Student: A phenylalanine sits on a loop of our target, a Rap1a immunity protein domain-containing protein from Massilia horti. How does an antibody Fv engage that region?

The target is: MIFGLLVVVGGYAAGAGKTILFPPQLSSTDFVRQWRGAPGFPADWPPRVQGDKAYAEGYLAAVVDLTQGTKWCSPAQMEPGERDDRVIYAVEKSPTNTNAAKALLDQYVARFPCQ

The starting design is: VH: EVQLVQSGAEVKKPGASVKVSCKASGYTFTKYSIYWVRQAPGQGLEWIGEINPSNGKTNFNEKFKSRATLTVDTSTSTAYLELSSLRSEDTAVYYCARYGAVEYWGQGTLVTVSS VL: DIQMTQSPSSLSASVGDRVTITCKASQNIYFKLAWFQQKPGKAPKGLIYSADDLYSGVPSRFSGSGSGTDFTLTISSLQPEDFATYYCQQYSKNPYTFGQGTKVEIK

Modelled complex:
């Protein structure tokens, strides 16, 4: 996946009134797969695994940055890594392959409401 | 070719200390953590801890933390495990391994503790 | 500590059989599970990481599945060289504990 991956940049309207945007919307199933990484330090991971994890980390960071403190609130007594693992596990167990950002946000809101 | 070559077998009395070496070759030593596991005769595997050679930081199984010391010598690309206050239940084969999705293990070092 | 319990403790199977080994964690470890193979007198060898990803050079007859607390290693068609003891290990929370092992004997 990461080796030889062509990054397509741009957007255009496709017929039937749909807009095709790049990068393509990330599915929740694909996000969960990309998030997993491997044991140990990234330097020895296969290039695909390294690239997938880096992409997923940036993706999650953007979702968290946009929504934390407004849509949901980070629990003060939980490490961010555990917080995120719980959310991503909940996304993995969901039966539906859907937009990853929506799935992540729904689980942050459900698990960590403000107040 | 990546290799981890460990020091030879040791016989110790209770209360003594042992220092097992693990010499790495075939890669940039400081880029990958080294972890240590042991295996008592006829038993399963037990994680002892790990060390990052680039900065000397360690992460220990709490069971061993008071008695185990992990060090590295970057000039010789060698990692060391020192275990003090030995008891008969410390009799085991001790392995070093390089962390990562491509896995390399030392050949093991038998440490026998007997009176 | 997170306890890892493997089943069965041992099994005998014929060449070509499908073999399934399970590993249960005492608490949620998400996907952070590895499988290892160890032959007598040898260091362990990694088979699977992240519950279902193969280490480099591992034959495709090996596969892993599961998440959370219940995990499975499958050998789709057992070969003579697969006689070994298999261990799971969690790397979710220190200490990174191993299962007690499953010995696979070839008839």
């Amino acid at each position: 996946m990461i080796f030889g991956l062509l990054v397509v940049v741009g957007g255009y309207a496709a017929g039937a009134g749909k807009t095709i945007l790049f990068p393509p919307q990330l599915s929740s199933t694909d996000f969960v797969r990309q998030w997993r990484g491997a044991p140990g330090f990234p330097a020895d991971w296969p290039p695909r695994v390294q690239g997938d994890k880096a992409y997923a980390e940036g993706y999650l960071a953007a979702v968290v940055d946009l929504t934390q403190g407004t849509k949901w609130c980070s629990p003060a007594q939980m490490e961010p890594g555990e917080r995120d693992d719980r959310v991503i596990y909940a996304v993995e167990k969901s039966p539906t392959n859907t937009n990853a950002a929506k799935a992540l946000l729904d689980q942050y809101v459900a698990r960590f409401p403000c107040q | 070719e990546v290799q981890l070559v460990q020091s030879g077998a040791e016989v110790k009395k209770p209360g003594a200390s042992v220092k097992v070496s693990c010499k790495a070759s075939g890669y940039t030593f400081t880029k990958y953590s080294i972890y240590w596991v042991r295996q008592a005769p006829g038993q399963g595997l037990e994680w002892i801890g790990e060390i990052n050679p680039s900065n000397g930081k360690t992460n220990f199984n709490e069971k061993f933390k008071s008695r185990a010391t992990l060090t590295v010598d970057t000039s010789t690309s060698t990692a060391y495990l020192e275990l003090s206050s030995l008891r008969s239940e410390d009799t085991a084969v001790y392995y070093c391994a390089r962390y990562g999705a491509v896995e390399y293990w030392g050949q093991g070092t038998l440490v026998t503790v007997s009176s | 500590d997170i306890q890892m319990t493997q089943s069965p403790s041992s099994l005998s199977a014929s060449v070509g059989d499908r073999v399934t080994i399970t590993c249960k964690a005492s608490q949620n470890i998400y996907f952070k599970l590895a499988w290892f193979q160890q032959k007598p007198g040898k260091a362990p060898k990694g088979l699977i990481y992240s519950a279902d990803d193969l280490y480099s050079g591992v034959p495709s007859r090996f596969s892993g599945s599961g998440s959370g607390t219940d995990f499975t290693l499958t050998i789709s068609s057992l070969q003579p060289e697969d006689f070994a003891t298999y261990y799971c290990q969690q790397y979710s929370k220190n200490p990174y504990t191993f299962g007690q092992g499953t010995k696979v004997e070839i008839k």

Tutor: Numbering sequentially along each chain, the heavy chain meets that residue, target Phe41, while the light chain reaches the same loop and nearby charged helices. Every structure here, and every gain, loss or tie, is computed rather than measured.

Student: If serine in place of light Asp52 is the only difference, does binding stay the same?

Tutor: No, it is predicted to fall sharply. This CDR-L2 aspartate forms salt bridges with target Arg33 and Arg36, and the candidate has no reliable pose. A short, neutral serine presumably cannot hold the arginine pair.

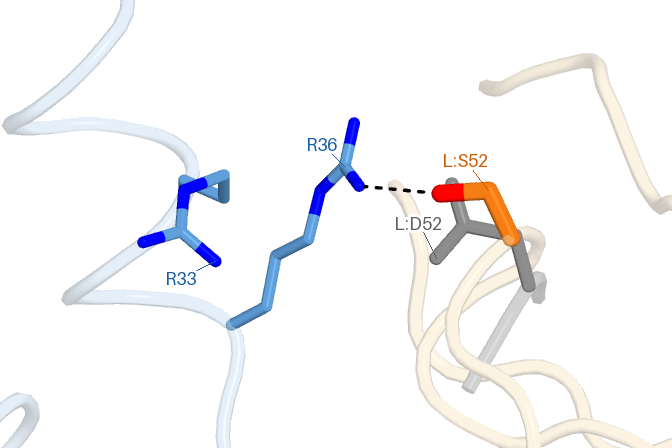
Serine in place of light Asp52 by target Arg33 and Arg36, with the old side chain gray, the new orange and target residues blue. Here and below, any dashes link polar atoms that lie close in one sampled model; the text counts only contacts that most of the models share.

Student: Is threonine in place of light Ala51 preferred over the incumbent, our best design so far?

Tutor: No, neither is predicted to bind better. Both side chains only graze target Arg36, so the added hydroxyl and bulk seem to find no use. The starting design stays.

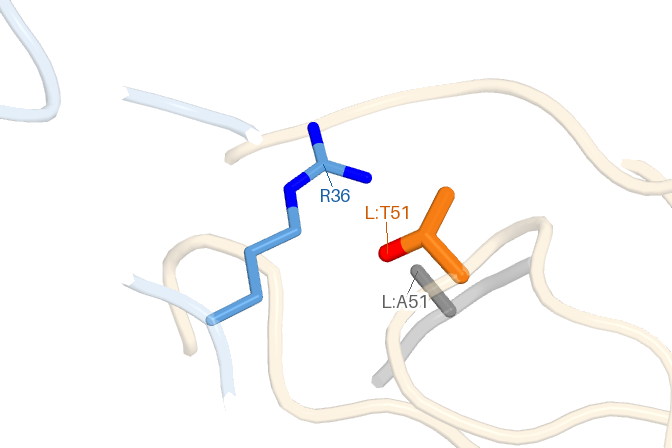
Threonine in place of light Ala51, near target Arg36.

Student: Would I regret ordering tyrosine in place of light Asn28 with proline in place of light Tyr30?

Tutor: Probably; predicted binding is far worse. In CDR-L1, Asn28 only brushes target Tyr89, but Tyr30 hydrogen-bonds to target Glu82 and rests against Asp85 and Tyr89. No dependable pose emerges. Proline removes that ring and constrains the backbone, though either replacement could be responsible.

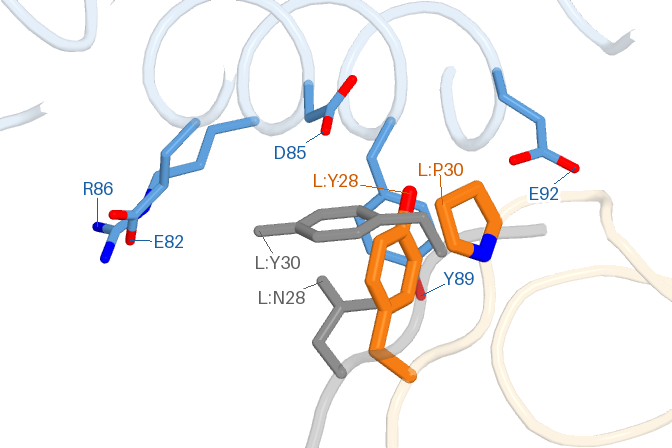
Tyrosine in place of light Asn28 and proline in place of light Tyr30, near target Glu82, Asp85 and Tyr89.

Student: With arginine in place of light Tyr96, how well does it bind?

Tutor: Better than before, by prediction, and this becomes the incumbent. The CDR-L3 tyrosine has no lasting target contact, and arginine only skims target Pro39, too little to explain the gain.

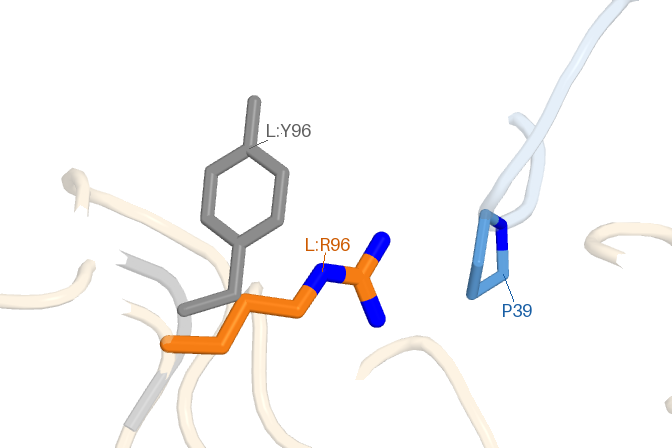
Arginine in place of light Tyr96, near target Pro39.

Student: Does isoleucine in place of both light Tyr30 and light Lys32 make the association less stable?

Tutor: Yes, far less stable in the prediction, with no trustworthy pose. Tyr30's hydrogen bond and packing go, as does Lys32's salt bridge to target Asp85. Hydrocarbon side chains probably suit this acidic patch poorly, but their separate effects are unknown.

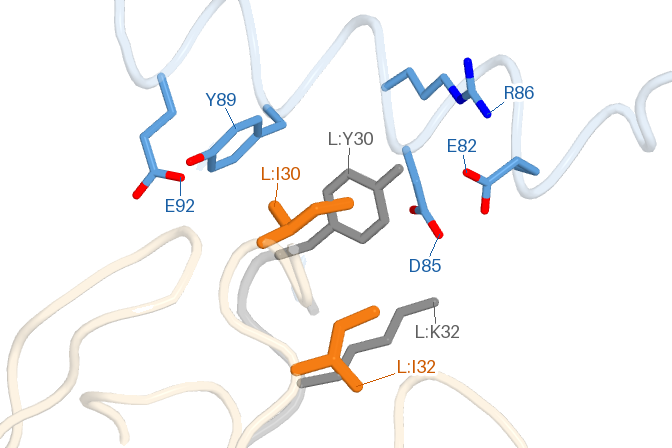
Isoleucine in place of light Tyr30 and Lys32, laid onto the earlier pose near target Glu82, Asp85 and Tyr89.

Student: What happens to binding with alanine in place of heavy Ser33 and glycine in place of light Phe31?

Tutor: It is expected to go down. The CDR-H1 alanine keeps serine's contact with target Phe41 and adds a backbone hydrogen bond to Asp44. Glycine, however, trades the ring's packing on target Trp35 and Arg36 for glancing contacts, and light Ser50 loses its hydrogen bond to the target Gly37 backbone. The missing ring is a plausible cause, though it is not tested alone.

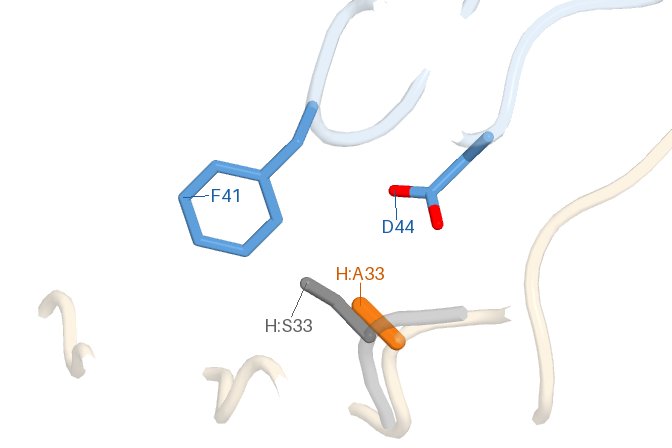
Alanine in place of heavy Ser33 near target Phe41 and Asp44, with the old binder laid onto the new pose.

Student: With only proline in place of heavy Ser54, does binding stay the same?

Tutor: Yes, the prediction is about level, so the incumbent stands. Neither residue keeps contact with the target, and CDR-H2 apparently tolerates proline here.

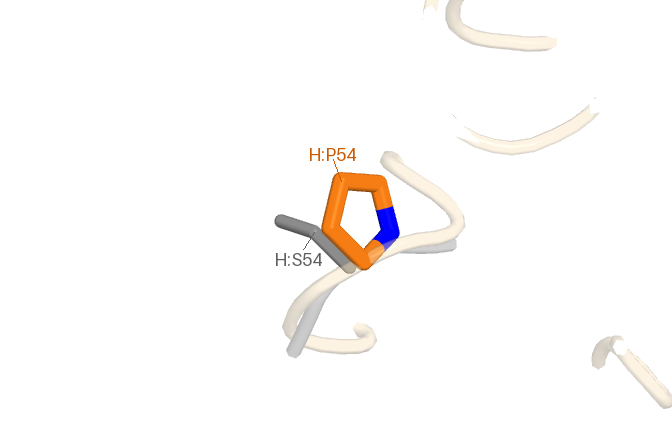
Proline in place of heavy Ser54, with the old binder laid onto the new pose and no target residue close enough to draw.

Student: Is a candidate with asparagine in place of heavy Tyr32, glutamate in place of heavy Val102 and arginine in place of light Tyr30 preferred?

Tutor: Yes, it is predicted to bind better, and all three carry forward. Arginine gives up tyrosine's hydrogen bond to target Glu82 but forms salt bridges with Asp85 and Glu92, still lying against Tyr89. Light Phe31 also gains contact with Glu92. Heavy Asn32 only grazes target Asp44, where tyrosine packs, and heavy position 102 stays clear of the target. The charge pairing looks helpful, but this candidate alone cannot assign credit.

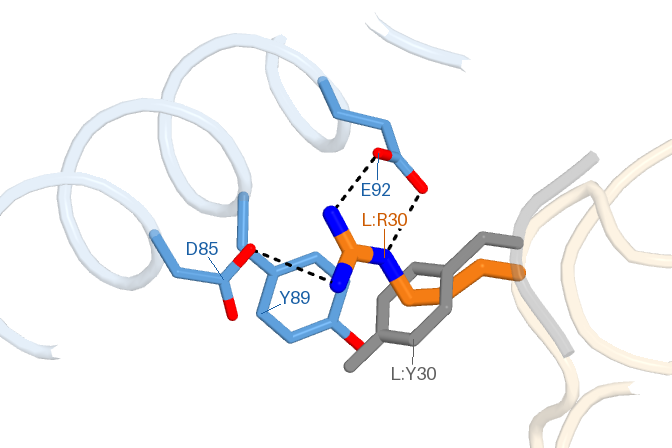
Arginine in place of light Tyr30 near target Asp85, Tyr89 and Glu92, with the old binder laid onto the new pose.

Student: Would I regret tryptophan in place of light Asp52?

Tutor: Probably; predicted binding drops steeply, and no pose is convincing. The salt bridges to target Arg33 and Arg36 are lost. Small serine and bulky tryptophan both fare badly, suggesting that the negative charge is what matters.

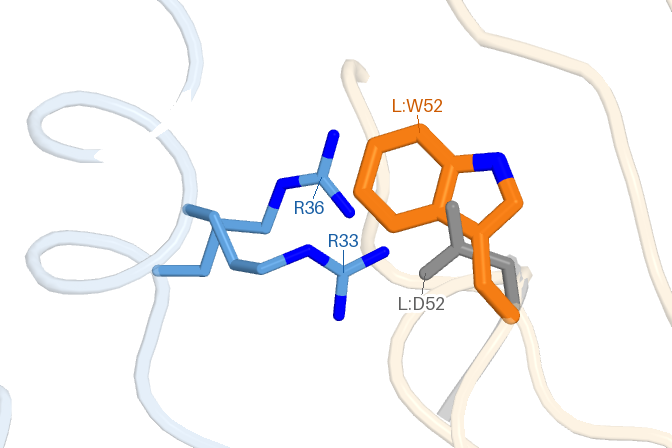
Tryptophan in place of light Asp52, laid onto the earlier pose beside target Arg33 and Arg36.

Student: After tyrosine in place of light Arg30, how well does it bind?

Tutor: Less well, the prediction says, so arginine stays. Tyrosine regains the hydrogen bond to target Glu82 but cannot make the salt bridges to Asp85 and Glu92. This reversal isolates arginine's benefit, which likely comes from placing a positive charge between the two acids.

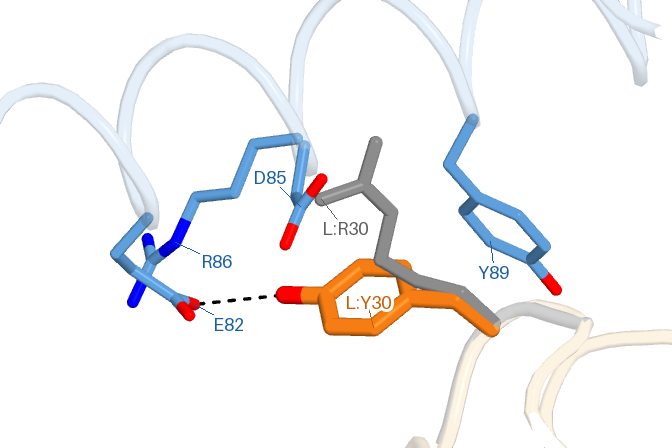
Tyrosine in place of light Arg30 near target Glu82, Asp85 and Tyr89, with the old binder laid onto the new pose.

Student: Do histidine in place of heavy Asn32 and tryptophan in place of light Tyr91 destabilize the association?

Tutor: Yes, the modelled association is less stable. Histidine, like asparagine, hardly reaches target Asp44. The CDR-L3 tryptophan extends tyrosine's contact from target Pro39 to Ala38, yet light Ser50 loses its hydrogen bond to Gly37. The larger ring may crowd the loop, though histidine could contribute.

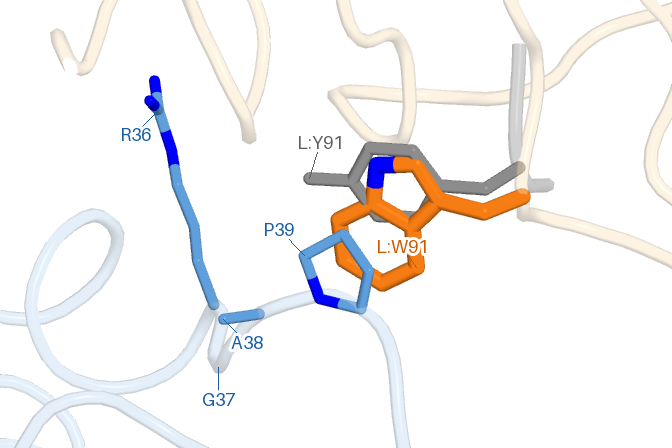
Tryptophan in place of light Tyr91, beside target Gly37, Ala38 and Pro39.

Student: What happens with glutamine in place of heavy Asn52 and isoleucine in place of heavy Thr58?

Tutor: Predicted binding goes up, giving a new incumbent. In CDR-H2, both amides lie against target Phe41, and position 58 has no persistent target contact either way. Glutamine's extra length might fit the ring better, but the contacts do not settle it.

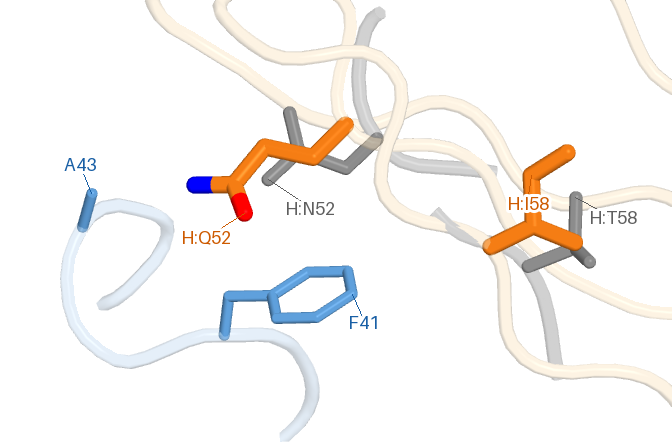
Glutamine in place of heavy Asn52 and isoleucine in place of heavy Thr58, near target Phe41 and Ala43.

Student: With asparagine in place of heavy Gln52, aspartate in place of heavy Ala101 and isoleucine in place of light Arg30, does binding stay the same?

Tutor: No, a large decrease is predicted. Asparagine still meets target Phe41, and the CDR-H3 aspartate still meets Pro46, now putting a charge against a nonpolar ring. Isoleucine keeps contact with target Tyr89 but loses both salt bridges. That fits the earlier preference for arginine, although all three replacements may cost something.

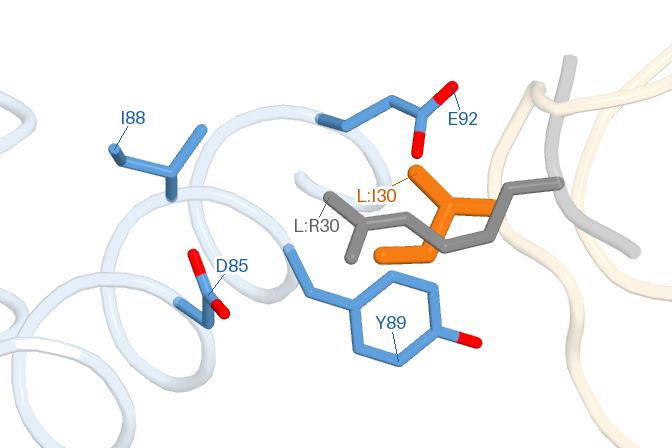
Isoleucine in place of light Arg30, near target Asp85, Tyr89 and Glu92.

Student: Is glutamate in place of heavy Asn55 with proline in place of light Asn94 preferred?

Tutor: No, predicted binding is about equal, so neither is kept. These CDR-H2 and CDR-L3 positions have no regular target contact before or after.

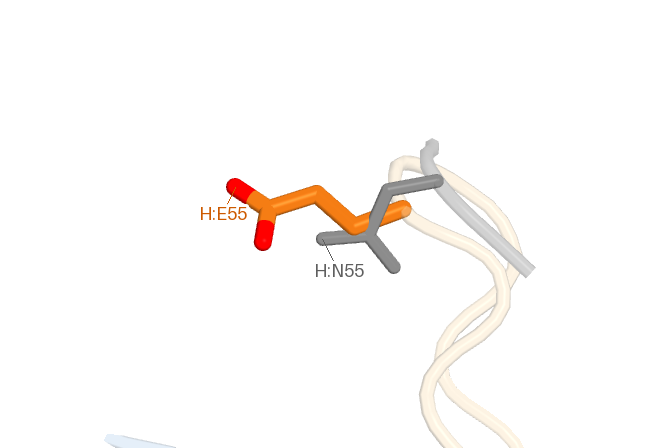
Glutamate in place of heavy Asn55, with no target residue close enough to draw.

Student: Would I regret methionine in place of heavy Ile34 with threonine in place of light Ala51?

Tutor: Not really; predicted binding is essentially unchanged, and the incumbent remains. Neither position engages the target here, and threonine's indifference echoes its earlier result.

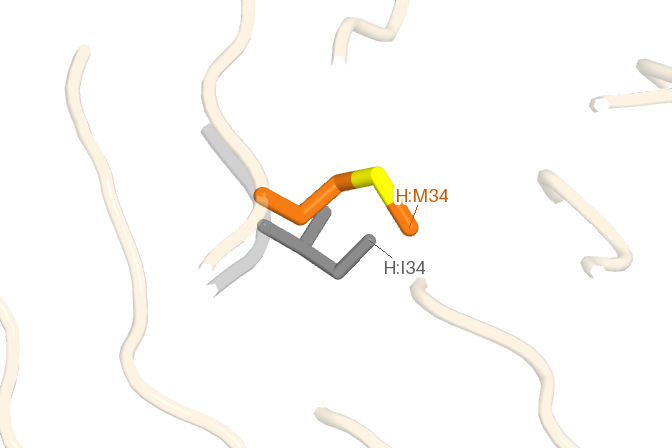
Methionine in place of heavy Ile34, with no target residue close enough to draw.

Student: Which design comes out best overall?

Tutor: The one carrying heavy Asn32, Gln52, Ile58 and Glu102 with light Arg30 and Arg96. It is predicted to bind far better than the start, with a confidently modelled interface.

Its sequence is: VH: EVQLVQSGAEVKKPGASVKVSCKASGYTFTKNSIYWVRQAPGQGLEWIGEIQPSNGKINFNEKFKSRATLTVDTSTSTAYLELSSLRSEDTAVYYCARYGAEEYWGQGTLVTVSS VL: DIQMTQSPSSLSASVGDRVTITCKASQNIRFKLAWFQQKPGKAPKGLIYSADDLYSGVPSRFSGSGSGTDFTLTISSLQPEDFATYYCQQYSKNPRTFGQGTKVEIK

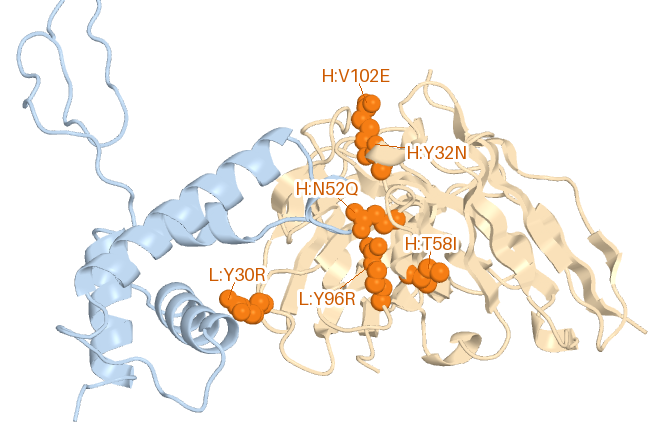
The final complex, with the target pale blue, the binder pale orange and side chains that differ from the start as orange spheres.

Student: So what does this target want from a binder?

Tutor: The predictions favor matching two oppositely charged patches. Target Arg33 and Arg36 want an acid at light 52, with light Asp53 alongside pairing with Arg33 and Arg48. Target Asp85 and Glu92 want a long, positive side chain at light 30, where arginine also packs against Tyr89.

On the target loop, light Tyr49 and Tyr91 and heavy Tyr99 surround Pro39, light Ser50 hydrogen-bonds to Gly37, and heavy Ser33, Glu50, Gln52 and Lys57 meet Phe41. Less certainly, since these replacements come in groups, the predictions favor keeping light Phe31 and Lys32, a small nonpolar heavy 101, and no extra bulk at light 91. Above all, avoid removing the charge at light 52 or light 30.